Interviewer: A tyrosine at the very end of the chain stands out at this site on phosphoribosyl-AMP cyclohydrolase.

The target sequence is: MIDLDTLKYENGLILAVVQDQKSREVLMCAYMNREALEKTVKTGIAHFWSRSRKQLWKKGETSGHLQKVKEIRIDCDMDSVLLLVEQVGGACHMGYRSCFYRNLKGEVVGEKVFEPKDVY

The starting binder is: GLGRYLSREQQPRFRAMALREMRRQRTREERLRAYNEVVADLLGDIDDPAFDREFERLLRRAEQ

In silico complex, binder last:
Amino acid sequence: MIDLDTLKYENGLILAVVQDQKSREVLMCAYMNREALEKTVKTGIAHFWSRSRKQLWKKGETSGHLQKVKEIRIDCDMDSVLLLVEQVGGACHMGYRSCFYRNLKGEVVGEKVFEPKDVY
Amino acid sequence: GLGRYLSREQQPRFRAMALREMRRQRTREERLRAYNEVVADLLGDIDDPAFDREFERLLRRAEQ
């Protein structure tokens, strides 16, 4: 098991890319601090750090749309991690499976998987 | 305002969720932490003062 203290945090943070373990769709990106990563490893549920709110959050805690971590991969220079997850419902509050649901032209290209009014 | 991130239908549900979690807490600091977890779970690392103003409105309701 790689020591989490050997990862290359920048200002206490490491970038996490979250990918659907089955479809391999990229679902979102967020930052983790050391505590968020440790809780993610211990619980198997994705936890992130909010810089603007200065606190941890457990992804899906309020919605039930948990990200159940199946594998954590580390990039080659150890300054980012890839979370391979089983995504319950959708990652996006707007009802999409992925937060990357719009292209640069503003067109919706992502799959909608729930109605926001039914969950949030 | 909140409309940049939440539809008209989502806003009252967000407020209800946030207020419910805040009322389970005792101190302002605990209520802020509960509120911030709802915001972060919903929107990730959002940095918009509309959510700070909304916290203050909901806090007054939670204290009553």
């Amino acid at each position: 098991m790689i020591d989490l203290d050997t990862l290359k945090y920048e200002n206490g943070l490491i970038l996490a890319v979250v990918q659907d373990q089955k479809s391999r769709e990229v679902l979102m990106c967020a930052y983790m601090n050391r505590e968020a990563l440790e809780k993610t490893v211990k619980t198997g549920i994705a936890h992130f750090w909010s810089r603007s709110r200065k606190q941890l959050w457990k992804k899906g805690e309020t919605s039930g749309h948990l990200q159940k971590v199946k594998e954590i991969r580390i990039d080659c220079d150890m300054d980012s991690v890839l979370l391979l997850v089983e995504q319950v419902g959708g990652a996006c509050h707007m009802g999409y499976r992925s937060c990357f649901y719009r292209n640069l032209k503003g067109e919706v290209v992502g799959e909608k998987v729930f109605e926001p009014k039914d969950v949030y | 305002g909140l409309g940049r991130y939440l539809s008209r239908e989502q806003q009252p549900r967000f407020r209800a969720m946030a207020l419910r979690e805040m009322r389970r807490q005792r101190t302002r600091e605990e209520r802020l932490r509960a509120y911030n977890e709802v915001v972060a779970d919903l929107l990730g690392d959002i940095d918009d003062p509309a959510f700070d103003r909304e916290f203050e409105r909901l806090l007054r309701r939670a204290e009553q």

How do they meet?

Designer: The binder's first helix reaches that tyrosine, Tyr120. Its second helix and the following loop lie along the target's Ser50 to Thr62 stretch, which includes Trp57. All structures here are modeled, so every effect on binding is a prediction.

Interviewer: What happens with p.Gly44Asp and p.Asp45Glu?

Designer: The variant comes out far behind the start in the prediction, with no reliable pose. In the binder's loop, Asp45 originally hydrogen-bonds to target Ser50, Arg51 and Ser52, while Gly44 grazes target Trp57. A longer acid may overshoot, or the loop may need glycine's flexibility.

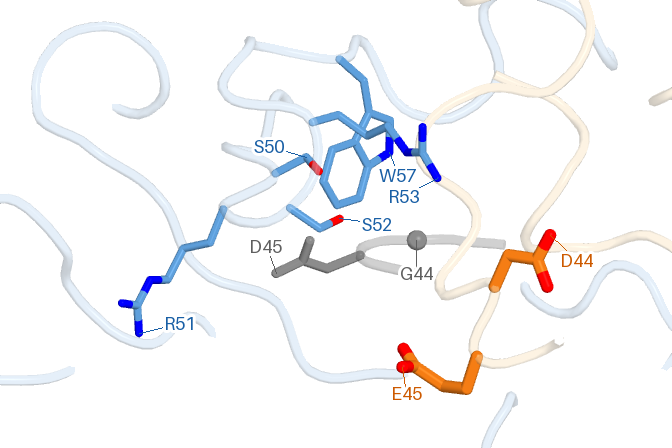
The p.Gly44Asp and p.Asp45Glu variant is laid onto the earlier pose near target Ser50, Ser52 and Trp57, with old side chains gray, new ones orange and target residues blue. The close-ups each come from a single predicted structure, whose polar contacts are dashed; the text counts only contacts that most of the models share.

Interviewer: And p.Gln10Glu with p.Ala40Leu?

Designer: This variant is superior by the score and becomes the running best. In the second helix, Ala40 touches only target Trp57, whereas leucine also reaches Ser50 and Arg53, plausibly filling spare room. Glu10 gives up glutamine's hydrogen bond to target His93. Neither substitution is tested alone.

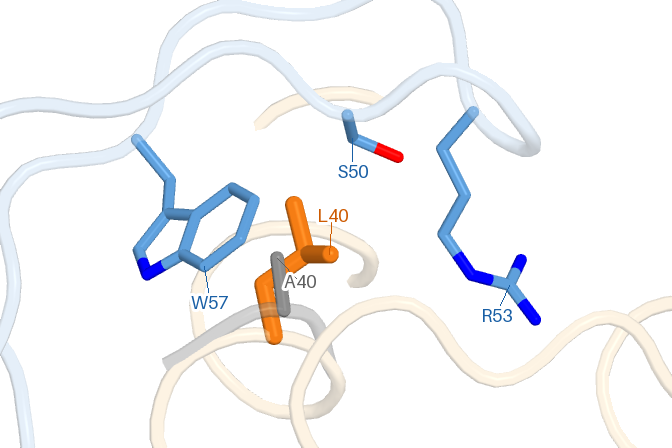
Here p.Ala40Leu appears with target Ser50, Arg53 and Trp57.

Interviewer: What about p.Arg33Asn and p.Ile46Leu?

Designer: The variant is much less likely to bind, by the model. Both positions keep their backbone hydrogen bonds, but Asn33 lacks arginine's packing against target Gln55. Binder Glu37 also loses its contacts with target Trp57, Lys58 and Glu61.

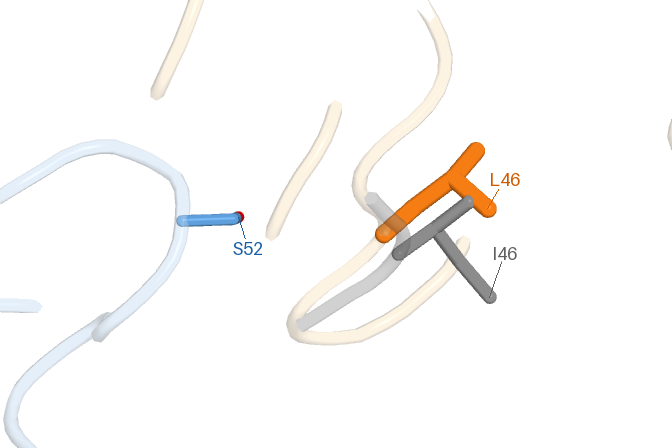
The loop substitution p.Ile46Leu is shown beside target Ser52.

Interviewer: How do p.Arg13Lys and p.Asn36Leu fare?

Designer: They fall far behind in the prediction, and no dependable pose emerges. Arg13 normally rests against target Lys117 and Tyr120, and Asn36 hydrogen-bonds to target Arg53 and Gln55. Leucine's side chain cannot make such bonds, which may contribute.

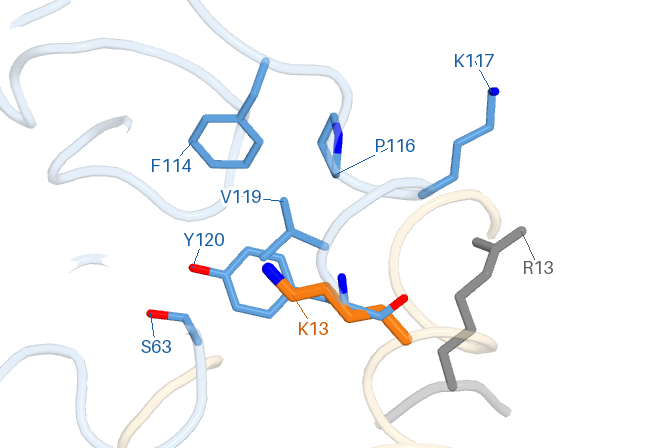
With the variant laid onto the earlier pose, p.Arg13Lys appears near target Lys117 and Tyr120.

Interviewer: What of p.Met17Leu with p.Asp47Ala?

Designer: The variant is about level by the score, so the running best stands. Leu17 keeps methionine's contact with target Thr62 but not Tyr120, and Ala47 largely lets go of target Ser52. Those losses seem tolerable.

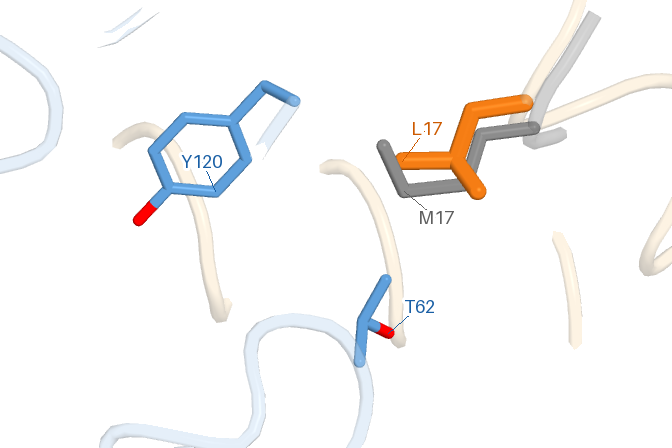
Target Thr62 and Tyr120 accompany p.Met17Leu.

Interviewer: Suppose we take p.Glu10Arg and p.Glu37Arg?

Designer: The prediction hardly moves, and neither is kept. Arg10 settles against target Pro116. Arg37 forms a salt bridge with target Glu61 but drops glutamate's contacts with Trp57 and Lys58, so gains and losses may cancel.

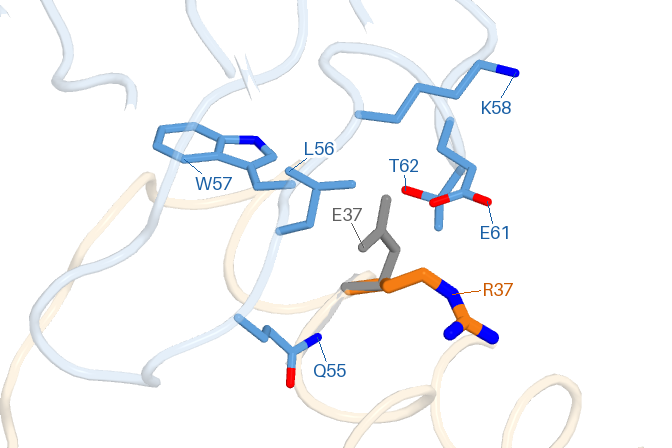
This view shows p.Glu37Arg with target Trp57, Lys58 and Glu61.

Interviewer: And p.Asn36Ala with p.Leu40Tyr?

Designer: By the score, this variant is greatly inferior, and its placement is uncertain. Alanine removes Asn36's hydrogen-bonding amide, while tyrosine may be too large for leucine's spot among target Ser50, Arg53 and Trp57.

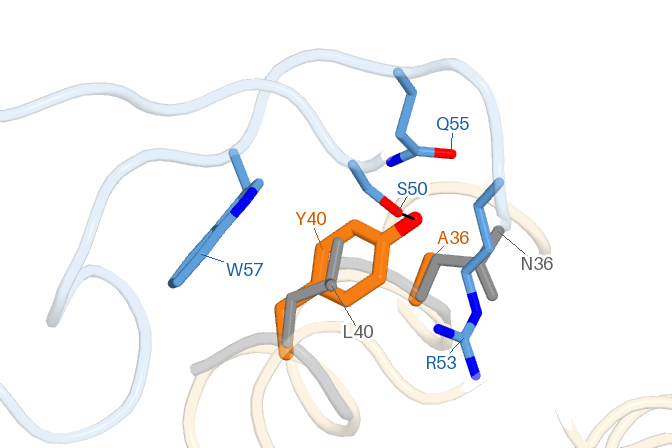
Both p.Asn36Ala and p.Leu40Tyr are drawn with target Ser50, Arg53, Gln55 and Trp57.

Interviewer: What do p.Asn36Met, p.Glu37Ser and p.Leu42Tyr do?

Designer: They make binding far less likely, by the model, leaving no trustworthy pose. Leu42, which lies against target Tyr120, grows, and Glu37 shrinks. Asn36 again loses its amide, a recurring suspect, though it never changes alone.

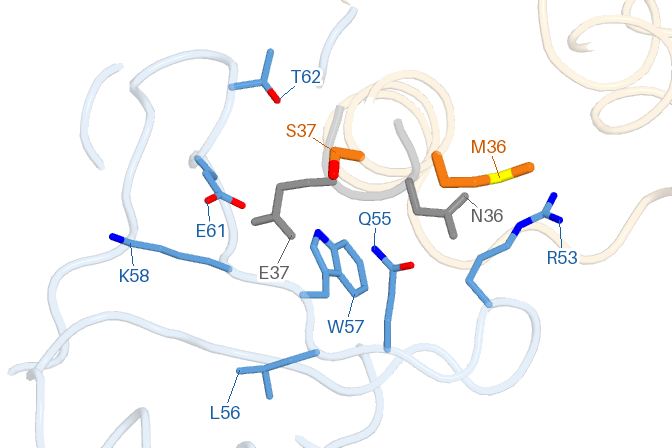
Target Arg53, Gln55 and Trp57 are shown with p.Asn36Met and p.Glu37Ser.

Interviewer: How about p.Arg33Leu and p.Asp41Glu?

Designer: The variant comes out far behind in the prediction. Leu33 preserves the contacts with target Gln55. Asp41 hydrogen-bonds along the target's Lys59 to Ser63 loop, and glutamate keeps the bonds to Thr62 and Ser63 but loses Lys59 and Gly60. Its extra length may shift the helix, since binder Glu37 now sits unfavorably near target Glu61, another acid.

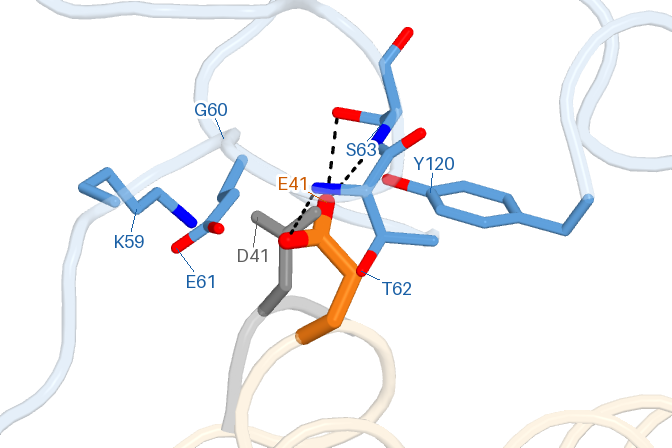
Here p.Asp41Glu is seen against the target loop from Lys59 to Ser63.

Interviewer: And p.Tyr5Trp with p.Leu40Ile?

Designer: That pair is far inferior by the score. Position 5 only brushes target His93 either way, and Ile40 touches the same residues as leucine. Isoleucine branches closer to the backbone and may seat the helix differently, as binder Glu37 again trades its contacts for likely repulsion from target Glu61.

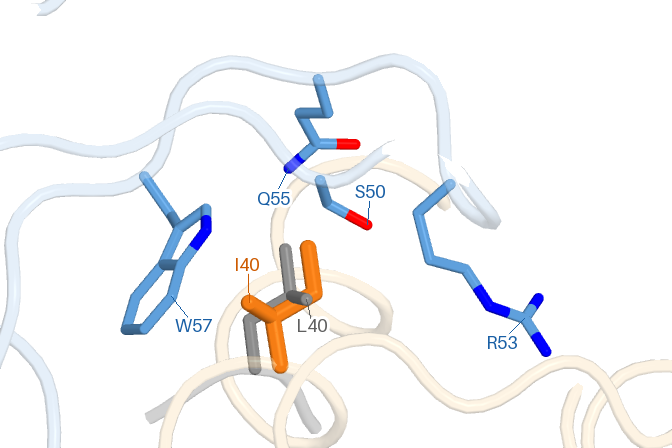
The substitution p.Leu40Ile is pictured with target Ser50, Arg53 and Trp57.

Interviewer: What happens with p.Leu6Thr and p.Glu37Tyr?

Designer: Binding becomes much less likely, by the model, and the pose is unresolved. Leu6 has only a glancing contact with target His93 to lose. Tyrosine's rigid ring may not fit where Glu37 lies, between target Trp57 and Glu61.

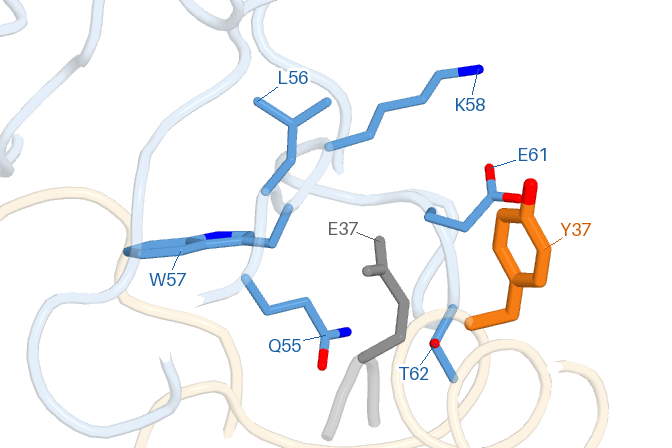
The variant is overlaid on the earlier pose, showing p.Glu37Tyr near target Trp57 and Glu61.

Interviewer: And p.Glu37Ala with p.Leu43Phe?

Designer: This one comes out ahead in the prediction and is the new running best. Ala37 makes little contact, so glutamate's interactions appear dispensable, and removing an acid beside target Glu61 may help. Phe43 lies against target His93 as leucine does, now with an aromatic face. Binder Val38 also gains contact with target Thr62. The credit cannot be divided.

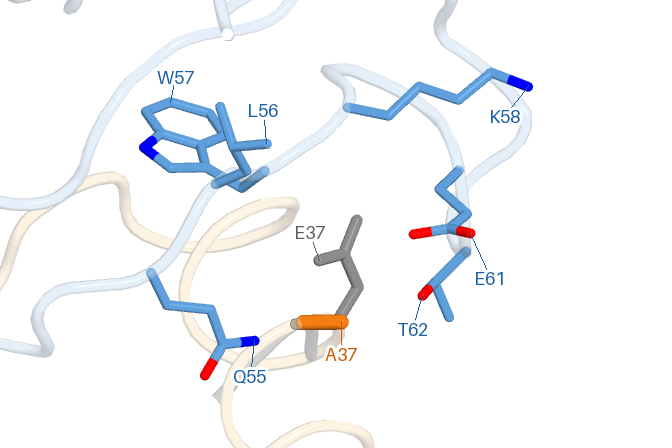
Target Gln55, Trp57, Glu61 and Thr62 surround p.Glu37Ala.

Interviewer: What about p.Met17Leu, p.Leu32Glu and p.Asp47Ala?

Designer: The variant is about as likely to bind, by the model, and is not carried forward. Here Leu17 retains both target Thr62 and Tyr120. Position 32 stays peripheral, and Ala47 again loosens from target Ser52.

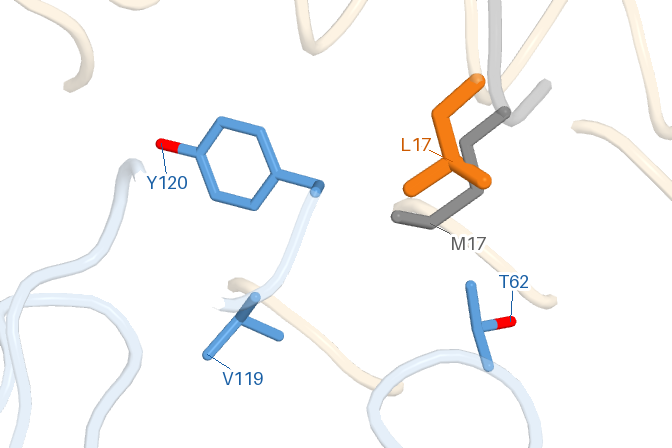
This close-up places p.Met17Leu with target Thr62, Val119 and Tyr120.

Interviewer: And p.Tyr5Phe with p.Ile46Val?

Designer: By the score it is a tie, leaving the running best unchanged. Position 5 still only skims target His93. Position 46 bonds to target Ser52 and Arg53 through its backbone, which valine can do equally well.

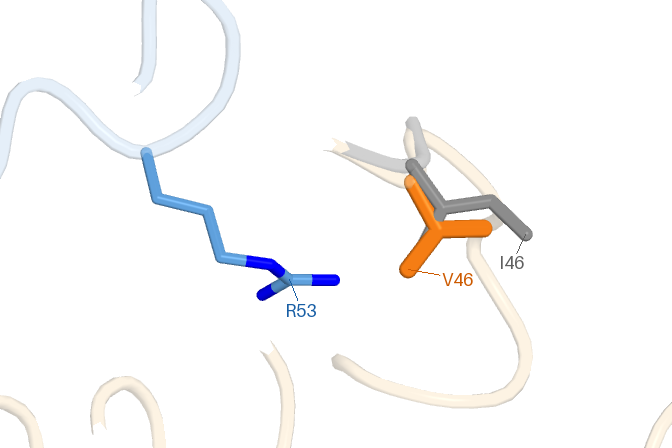
Target Arg53 is drawn beside p.Ile46Val.

Interviewer: How do p.Arg13Lys and p.Gly44Trp turn out?

Designer: They land far behind in the prediction. Lys13 keeps arginine's hydrogen bond to the backbone of target Lys117 but loses the one to Tyr120. Trp44 gains contacts with target Met28, Cys29, Trp57 and Cys99, yet binder Ile46 loses its bond to target Arg53. The added bulk may distort the binder's loop.

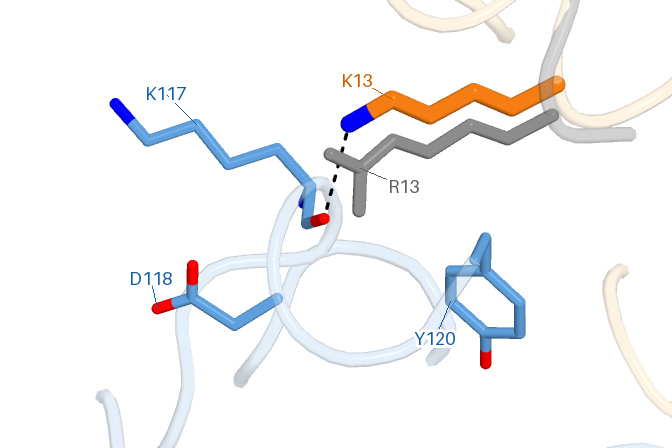
Here p.Arg13Lys is shown with target Lys117, Asp118 and Tyr120.

Interviewer: What of p.Leu42Phe and p.Phe43Leu?

Designer: The variant is inferior by the score. Phe42 keeps contact with target Tyr120 and adds a backbone hydrogen bond to His93, but Leu43 scarcely reaches that histidine. Several first-helix contacts also disappear. The ring seems better placed at 43 than at 42.

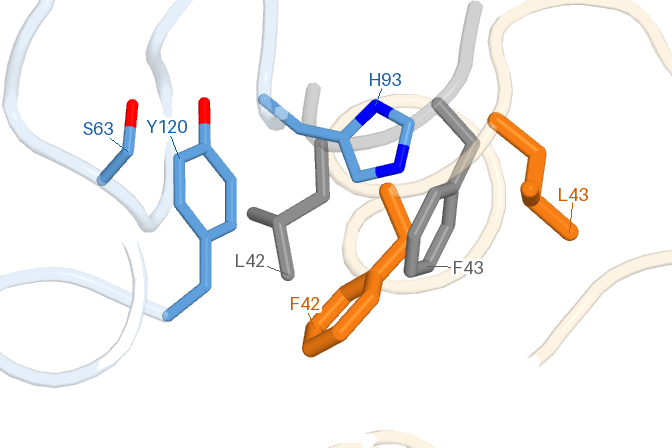
Both p.Leu42Phe and p.Phe43Leu appear with target Ser63, His93 and Tyr120.

Interviewer: And p.Arg13Val, p.Val39Ile and p.Phe43Gly?

Designer: By the model, this variant is far less likely to bind. Val13 still touches target Tyr120 but loses arginine's hydrogen bonds. Gly43 has no side chain to cover target His93 and may weaken the helix. Position 39 stays at the margin.

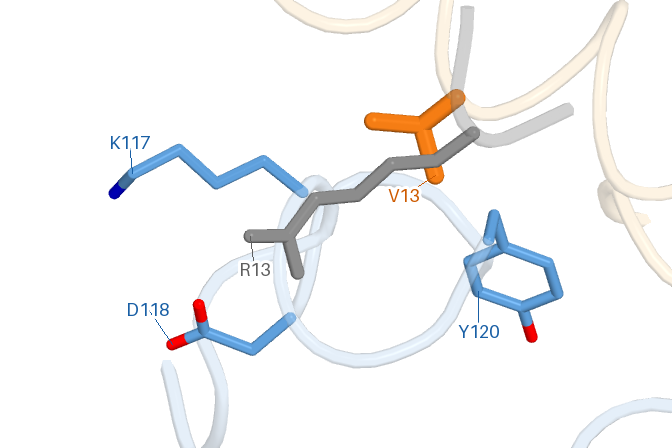
Target Lys117, Asp118 and Tyr120 are pictured with p.Arg13Val.

Interviewer: What do p.Arg33Glu and p.Asp52Pro give?

Designer: They give a variant that is greatly inferior by the score. Glu33 keeps its contacts with target Gln55, though binder Asn36 stops packing there. Proline removes Asp52's salt bridge to target Arg53 and may disrupt the third helix.

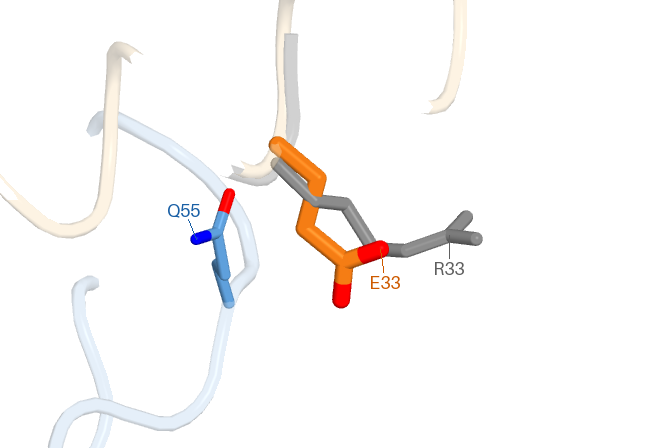
The view shows p.Arg33Glu beside target Gln55.

Interviewer: And p.Leu6Val, p.Met17Leu and p.Ile46Val?

Designer: Together they come out ahead in the prediction and become the running best. Unlike Leu6, Val6 rests on target Tyr120. Binder Phe14 joins it, and Leu42 reaches target Val119, although Arg13 loses its bond to Tyr120. Leu17 and Val46 keep their predecessors' contacts and both appear in earlier ties, so valine at 6 is the likeliest contributor, though it is not isolated.

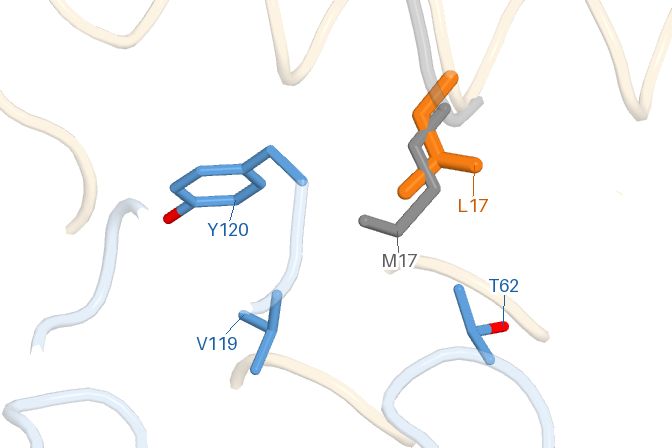
Here p.Met17Leu is drawn among target Thr62, Val119 and Tyr120.

Interviewer: Which design is best overall?

Designer: That last one, which is far superior to the start by the score and has a confidently predicted interface. It carries p.Leu6Val, p.Gln10Glu, p.Met17Leu, p.Glu37Ala, p.Ala40Leu, p.Leu43Phe and p.Ile46Val.

Its sequence is: GLGRYVSREEQPRFRALALREMRRQRTREERLRAYNAVVLDLFGDVDDPAFDREFERLLRRAEQ

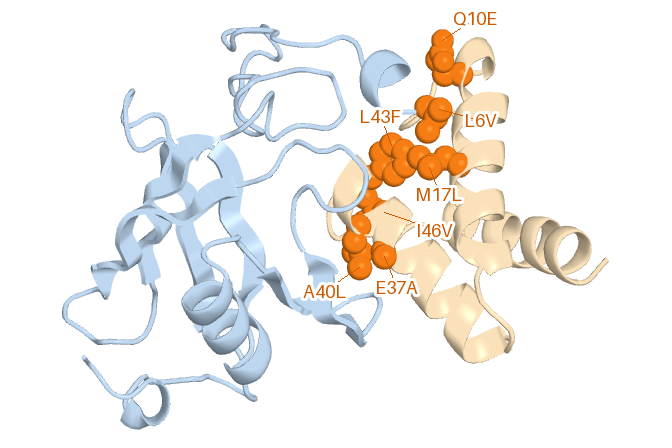
The whole final complex shows the target in pale blue, the binder in pale orange and side chains differing from the start as orange spheres.

Interviewer: So what does this target want from a binder?

Designer: The predictions favor a mostly hydrophobic cluster around target Tyr120, from binder Val6, Phe14, Leu17 and Leu42, alongside Arg13. They favor leucine at 40 against target Trp57, phenylalanine at 43 against target His93 and a small residue at 37.

They also favor short polar side chains on the binder: Asn36 for target Arg53 and Gln55, Asp41 for the target loop around Thr62, and Asp45 for target Ser50 to Ser52. Binder Asp52 supplies a salt bridge to target Arg53, while Asp47 appears expendable.

Avoid lengthening Asp41 or Asp45, enlarging Gly44, putting tyrosine at 37 or 40, or replacing Asn36, Arg13 or Arg33, even though the contacts do not fully explain the preference for Arg33. Since the substitutions always come in groups, each of these preferences remains an inference.